# Nanobody mutants against ferrous iron transport protein A

The starting design was a 117-residue nanobody that sat across a helix and a neighbouring strand of bacterial ferrous iron transport protein A. Every structure and binding outcome here came from computation, not experiment.

Target sequence: MKSLKESKCGETVTVQKLLGEGALKRRIMDMGITKGTSVYIRKVAPLGDPVEITVRGYELSIRKGDAENILVG

Starting design: EVQLVESGGGLVQPGGSLRLSCAASGGTSPIVMMGWFRQAPGKEREFVAAIILRYGYTAYADSVKGRFTISADNSKNTAYLQMNSLKPEDTAVYYCAKRSRDGKDDWGQGTLVTVSS

Predicted structure:
Amino acid sequence: MKSLKESKCGETVTVQKLLGEGALKRRIMDMGITKGTSVYIRKVAPLGDPVEITVRGYELSIRKGDAENILVG
Amino acid sequence: EVQLVESGGGLVQPGGSLRLSCAASGGTSPIVMMGWFRQAPGKEREFVAAIILRYGYTAYADSVKGRFTISADNSKNTAYLQMNSLKPEDTAVYYCAKRSRDGKDDWGQGTLVTVSS
Repeated sequence: MKSLKESKCGETVTVQKLLGEGALKRRIMDMGITKGTSVYIRKVAPLGDPVEITVRGYELSIRKGDAENILVG
Repeated sequence: EVQLVESGGGLVQPGGSLRLSCAASGGTSPIVMMGWFRQAPGKEREFVAAIILRYGYTAYADSVKGRFTISADNSKNTAYLQMNSLKPEDTAVYYCAKRSRDGKDDWGQGTLVTVSS
């Protein structure tokens, strides 16, 4: 199982598990990134930071520190 | 019942400005994010802007960056979209949306913005 950080531009992945606790996990969930949600990778900046995604219609930018805590399949 | 009421749409000349408002009411789950989408005739609805209320974190579609600004007043459960340097290509019905902590999305009825001479 890989994280969102390792996902490639043009991929659609499904959230399998959120790592971390407290404020980090809350921030990720507030973006609509929860188990079972589909995430499209629009762009990946150099070194995997940030990752530009579309999730449930919203186009958001995820820093690698958050992205590496989102396991996908 | 959740209600989202958009206002501020209308007719404006190219280069002009409009400010849209969206007031959210009802619902039992706290609002975590509000956003704006738009749909031009014959086109698919597209993302415009979003704000995460707790953190003030904003995101914009590339086509509006530098021209549009999203903001919010959490005490009023209201999001705003300041639209400057408007172009004919911005003509669309603008929809407000919110996301609650329970993951539920709700949508407004839309407000028409027409940019034309």

With each chain numbered sequentially, the binder's V32, I52 and Y55 lay against the target helix at D30, M31 and R27, respectively. Binder M33, F37, F47 and A50 surrounded target Y58, while CDR3 met target R56, forming a salt bridge through D105.

1. Y55W + Y57T + R99W came out far behind the starting design in the prediction. Binder Y55 had touched target R27, while Y57 and R99 had hydrogen-bonded to the target backbone at S61 and M31. The mutant could not be placed reliably, leaving its contacts unknown.

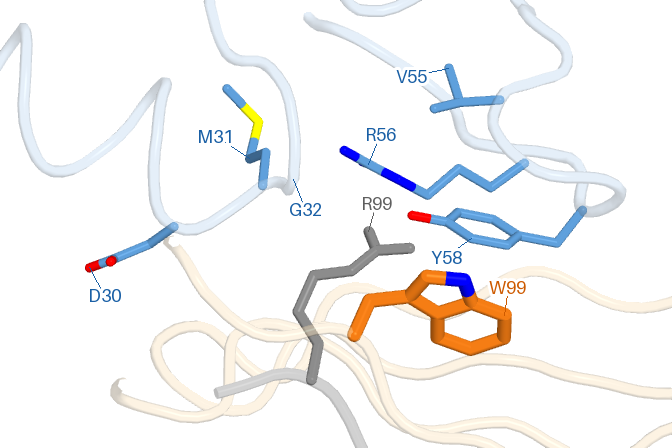
R99W near target M31, R56 and Y58, with the old side chain gray, the new one orange and target residues blue. Each close-up shows one of several predicted models, with close polar atoms joined by dashes; the text follows the consensus of the predictions, so the two can differ.

2. Y55W + G103H outperformed the starting design in silico by a wide margin and was carried forward. In CDR2, W55 stayed against target R27 and added a hydrogen bond to D30, while binder R54 reached target R26. In CDR3, H103 kept glycine's backbone bond to target R56. The indole's hydrogen bond plausibly helped, though neither mutation was tested alone.

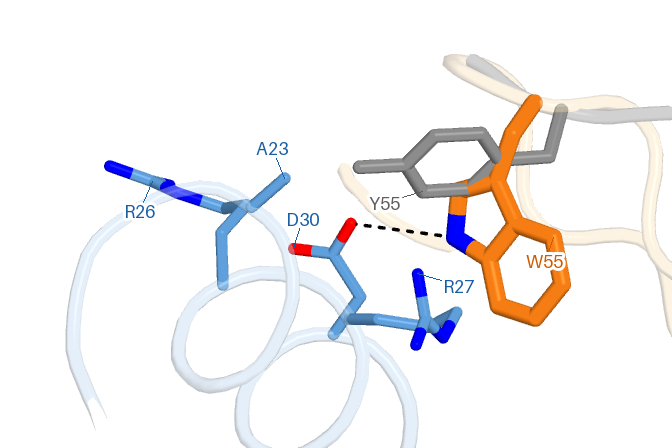
Y55W beside target R26, R27 and D30.

3. V32K + I52H + R101G greatly underperformed the best design so far in silico. Binder V32 and I52 had covered target D30 and M31, and R101 had sat near the like-charged target R26. No dependable pose emerged; polar replacements may have spoiled the packing on the helix.

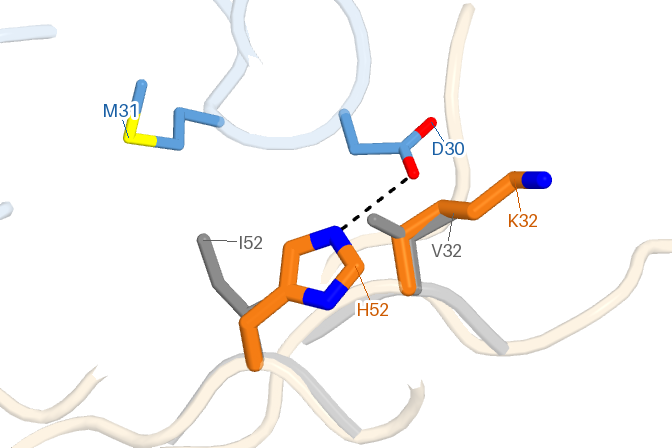
I52H and V32K beside target D30 and M31.

4. I52N + W55G + D105E fell far behind in the prediction, with no clear placement. The mutations removed hydrophobic bulk facing target R27, D30 and M31 and lengthened the acid that had paired with target R56. Any of these could have mattered.

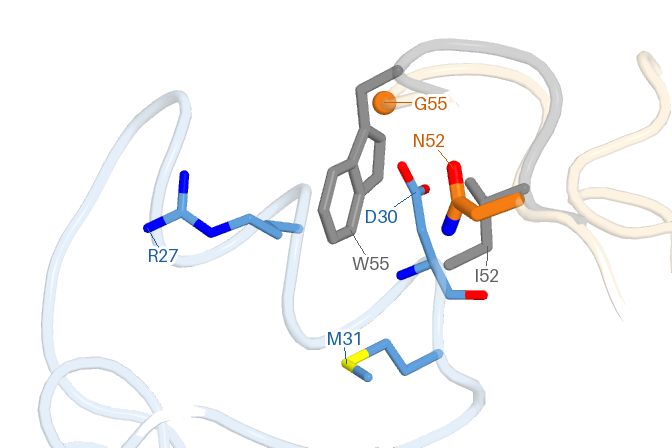
I52N and W55G laid onto the earlier pose, near target R27, D30 and M31.

5. W55D + Y57I + R99M underperformed heavily in silico. Binder D55 put a negative charge near target D30, where tryptophan had made a hydrogen bond, and I57 lost tyrosine's contacts with target M31 and S61. M99 still lay against target R56 and Y58, but removing its predecessor's positive charge did not rescue the combination.

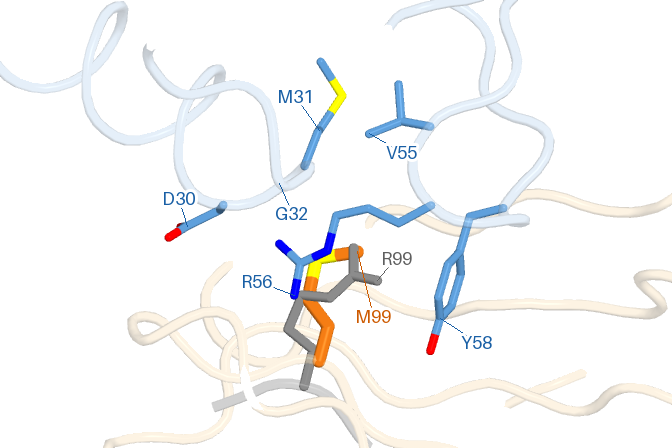
R99M among target G32, R56 and Y58.

6. With V32Y + M33N + W55Y, the prediction put the mutant far behind. Binder Y32 lost valine's contact with target D30, and N33 traded packing against target Y58 for a bond to D30's backbone. Y55 retained contacts with target R27 and D30, suggesting that the CDR1 changes were costlier. Binder H103 also lost its bond to target R56.

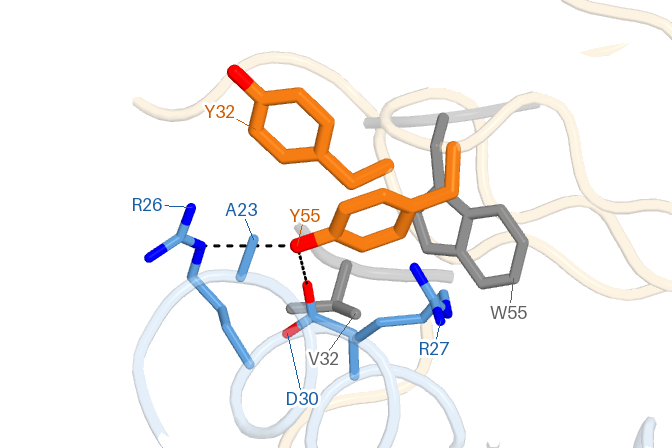
W55Y and V32Y near target R26, R27 and D30.

7. Y57F + A97V + R101K trailed by a large margin in silico and gave no reliable pose. Phenylalanine lacks the hydroxyl that presumably bonded to the backbone of target S61. Binder A97 had only grazed target Y58, and K101 preserved the charge that had sat near target R26.

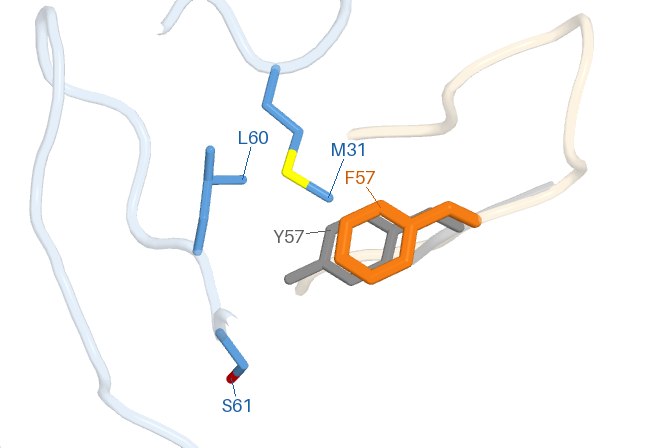
Y57F beside target M31, L60 and S61.

8. Y57F + D105G also came out far behind in the prediction. It removed both the hydroxyl facing target S61 and the carboxylate paired with target R56. Losing these polar anchors may explain why no trustworthy pose was found.

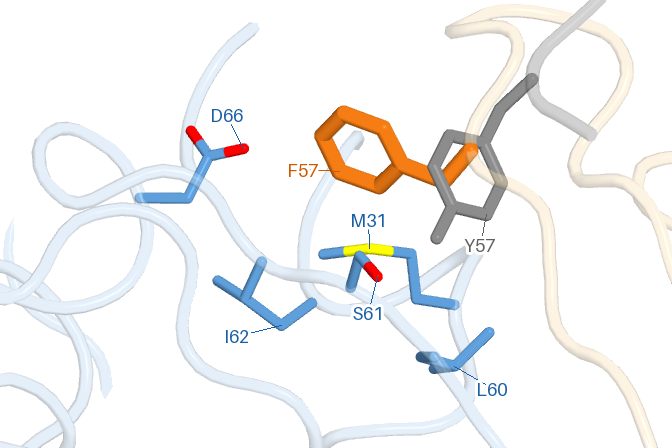
Y57F with target M31, S61, I62 and D66.

9. V32T + I52L + H103Q outperformed mutant 2 in silico and became the best design so far. Binder T32 and L52 preserved their predecessors' helix contacts. Q103 kept the backbone bond to target R56, added hydrogen bonds to R56 and the M29 backbone, and touched T34. Its flexible amide, both donor and acceptor, may suit this polar patch, although binder W55 also spread further over the helix.

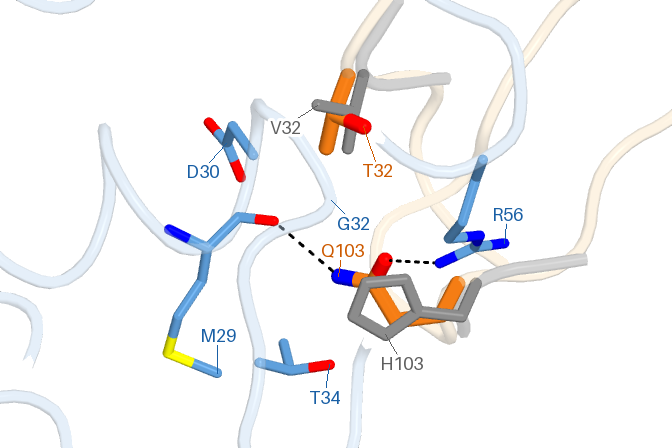
H103Q and V32T among target M29, D30, T34 and R56.

10. M34W + W55Y + K104N ran about level with mutant 9 in the prediction and was not kept. Binder Y55 held on to target R27 and D30 but lacked tryptophan's reach to A23 and R26. In CDR1, W34 newly brushed target Y58, while binder position 104 made no lasting contact either way.

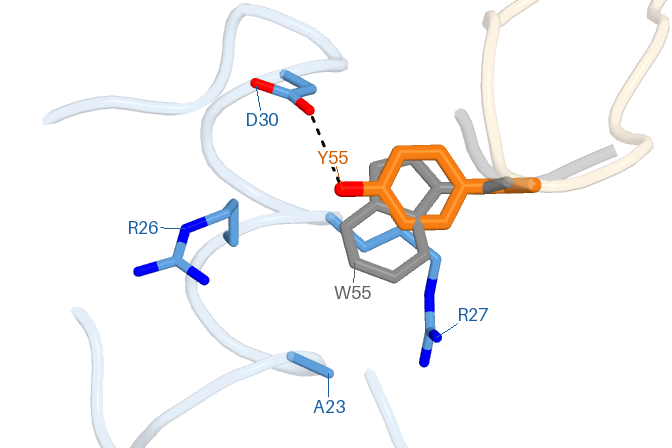
W55Y beside target A23, R26, R27 and D30.

11. M34W + W55Y + D102N made essentially no difference in silico, so mutant 9 stayed. Binder Y55 again kept the hydrogen bond to target D30, W34 skimmed target Y58, and position 102 remained without a steady partner. The smaller ring seemed adequate in this setting.

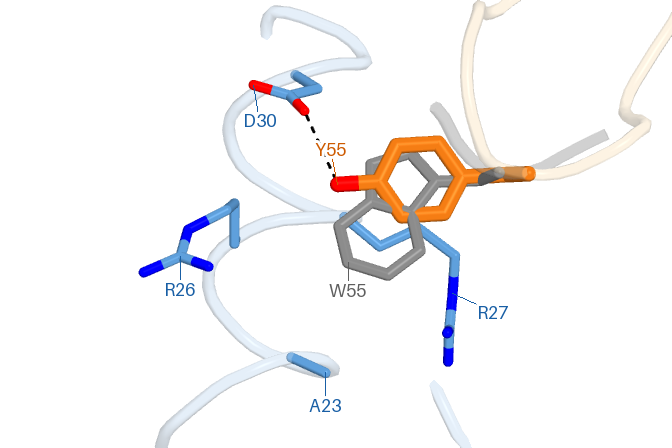
W55Y facing target A23, R26, R27 and D30.

12. P30S + W55Y + D102N underperformed in silico. Here binder Y55 touched only target R27, losing the bond to D30, although binder T32 gained one to that residue's backbone. Binder positions 30 and 102 had no stable contacts before or after, so any effect of replacing proline was probably indirect.

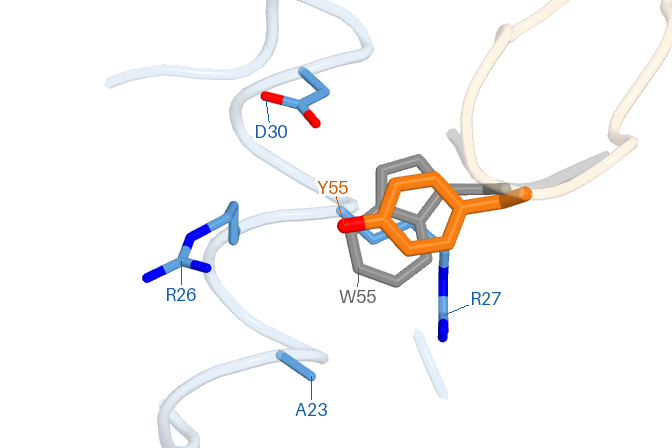
W55Y near target A23, R26, R27 and D30.

13. M34W + W55D + D102N came out ahead in the prediction and was carried forward. Binder D55 exchanged broad aromatic packing for a salt bridge with target R27, while L52 settled against that arginine and binder R54 against target R26 and R27. Only position 55 differed from mutant 11, so aspartate was favored over tyrosine here. In mutant 5, with different neighbours, it had sat near target D30 without this bridge.

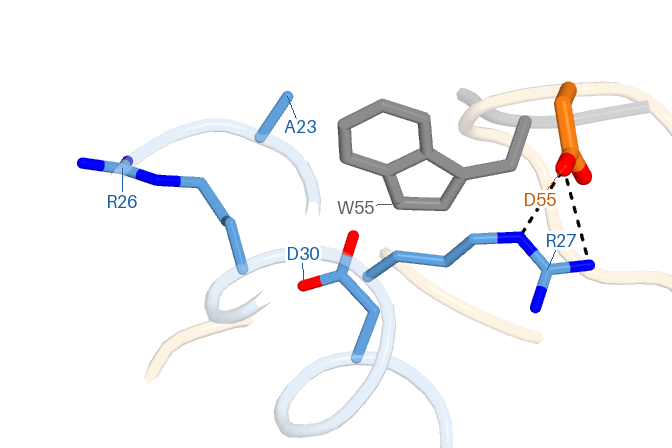
W55D beside target A23, R26, R27 and D30.

14. G35I + R99E sharply underperformed mutant 13 in silico, with no credible pose. Binder R99 had bonded to the target's M31 backbone and rested on G32, R56 and Y58. Glutamate might complement target R56 but cannot donate that bond, and isoleucine may have crowded target Y58, which glycine had scarcely reached.

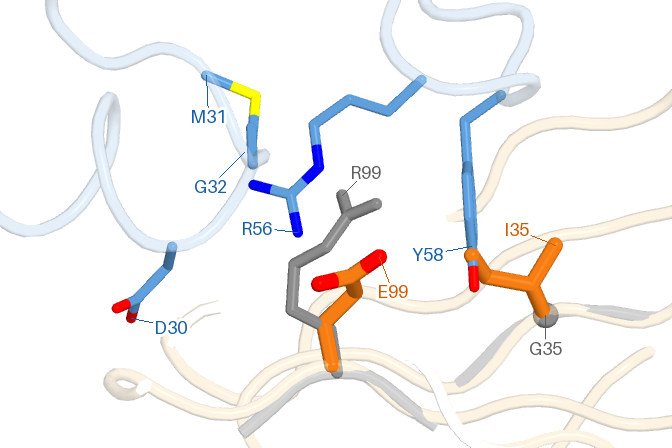
R99E and G35I laid onto the earlier pose, near target M31, R56 and Y58.

15. T32Y + W34I + R54D landed far behind in the prediction, and its placement was uncertain. Binder R54 had formed a salt bridge with target D30, which aspartate would tend to repel. Tyrosine may also have been too large for T32's place against that same acid.

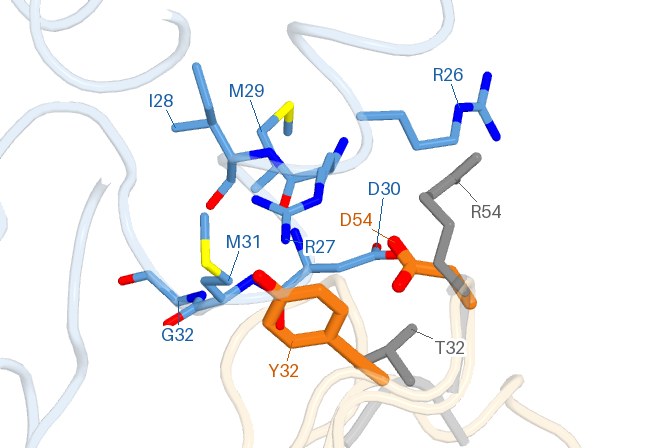
R54D and T32Y laid onto the earlier pose, near target R26, R27 and D30.

16. R54Q + A97L came out behind in the prediction. Binder Q54 still touched target R27 and bonded to the A23 backbone, but gave up the D30 salt bridge and R26 packing. L97 met target Y58 more fully than alanine had, apparently without making up the difference.

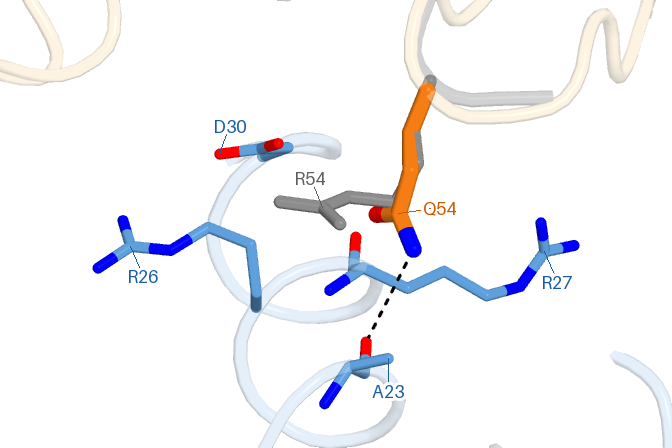
R54Q beside target A23, R26, R27 and D30.

17. T32H + M33W + R54E underperformed severely in silico and could not be positioned with confidence. An acid again replaced the arginine paired with target D30. Larger rings also replaced binder T32, against target D30, and M33, against target M31 and Y58, so both charge and crowding were possible causes.

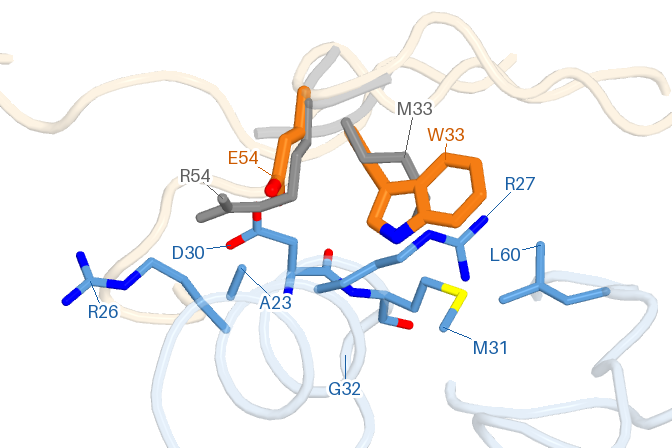
M33W and R54E laid onto the earlier pose, near target R27, D30 and M31.

18. D55E + Y57N + R101Y finished far behind in the prediction. It lengthened the acid paired with target R27, shortened the side chain reaching target S61 and removed a positive charge near target R26. Without a reliable pose, the contacts could not explain the result.

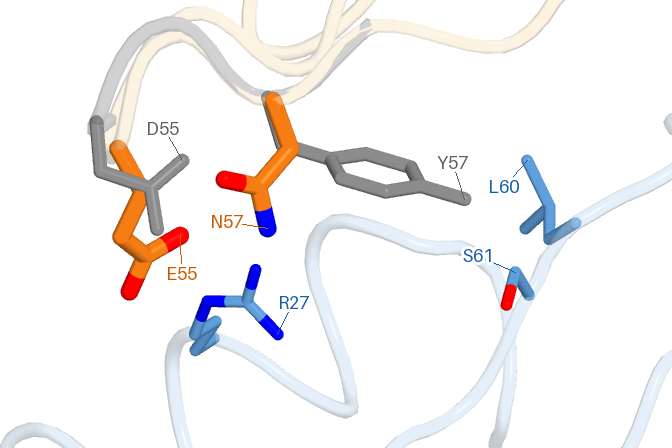
Y57N and D55E laid onto the earlier pose, near target R27, L60 and S61.

19. T32A + L52I + R99K underperformed the best design so far in silico. Binder A32 still touched target D30, but I52 kept only target M31, losing R27 and D30. K99 bonded to the target backbone at M29 and D30 instead of M31, and left R56 and Y58. Even these conservative swaps seemed to thin the packing.

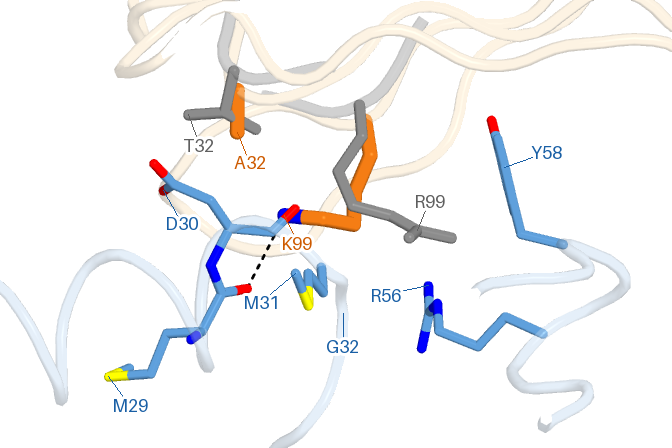
R99K and T32A among target M29, D30, R56 and Y58.

The best design overall was mutant 13, which came out far ahead of the start in the prediction and had a confidently modelled interface. Relative to the start, it carried V32T + M34W + I52L + Y55D + D102N + G103Q.

Final design: EVQLVESGGGLVQPGGSLRLSCAASGGTSPITMWGWFRQAPGKEREFVAAILLRDGYTAYADSVKGRFTISADNSKNTAYLQMNSLKPEDTAVYYCAKRSRNQKDDWGQGTLVTVSS

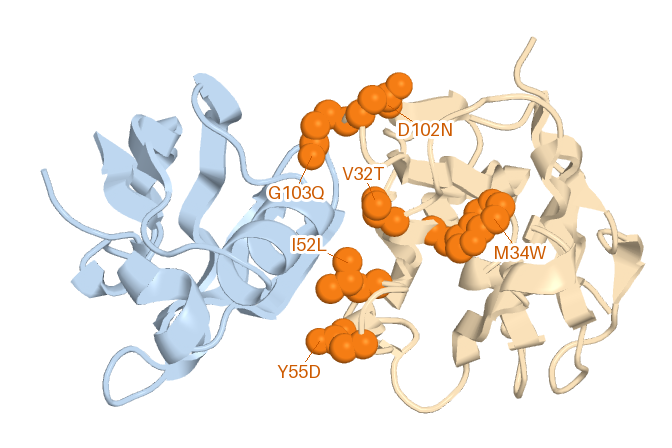
The final complex, with the target pale blue, the binder pale orange and side chains that differ from the start as orange spheres.

Against this target, the predictions favored a hydrophobic surround for its Y58, supplied by binder M33, F37, F47 and A50, though only M33 was varied. On the helix, they favored compact side chains at binder 32 and 52, such as threonine and leucine, and complementary charges: binder R54 for target D30 and binder D55 for target R27. Position 55 depended on its surroundings and also accepted a hydrogen-bonding aromatic. The favored polar anchors were binder Y57 for the target's S61 backbone, R99 for its M31 backbone, and Q103 and D105 for its R56.

The predictions argued against bulky residues at binder 32, polar ones at 52, acids at 54, and replacing Y57, R99 or D105. Each of these cautions rests on mutants that carried several mutations at once.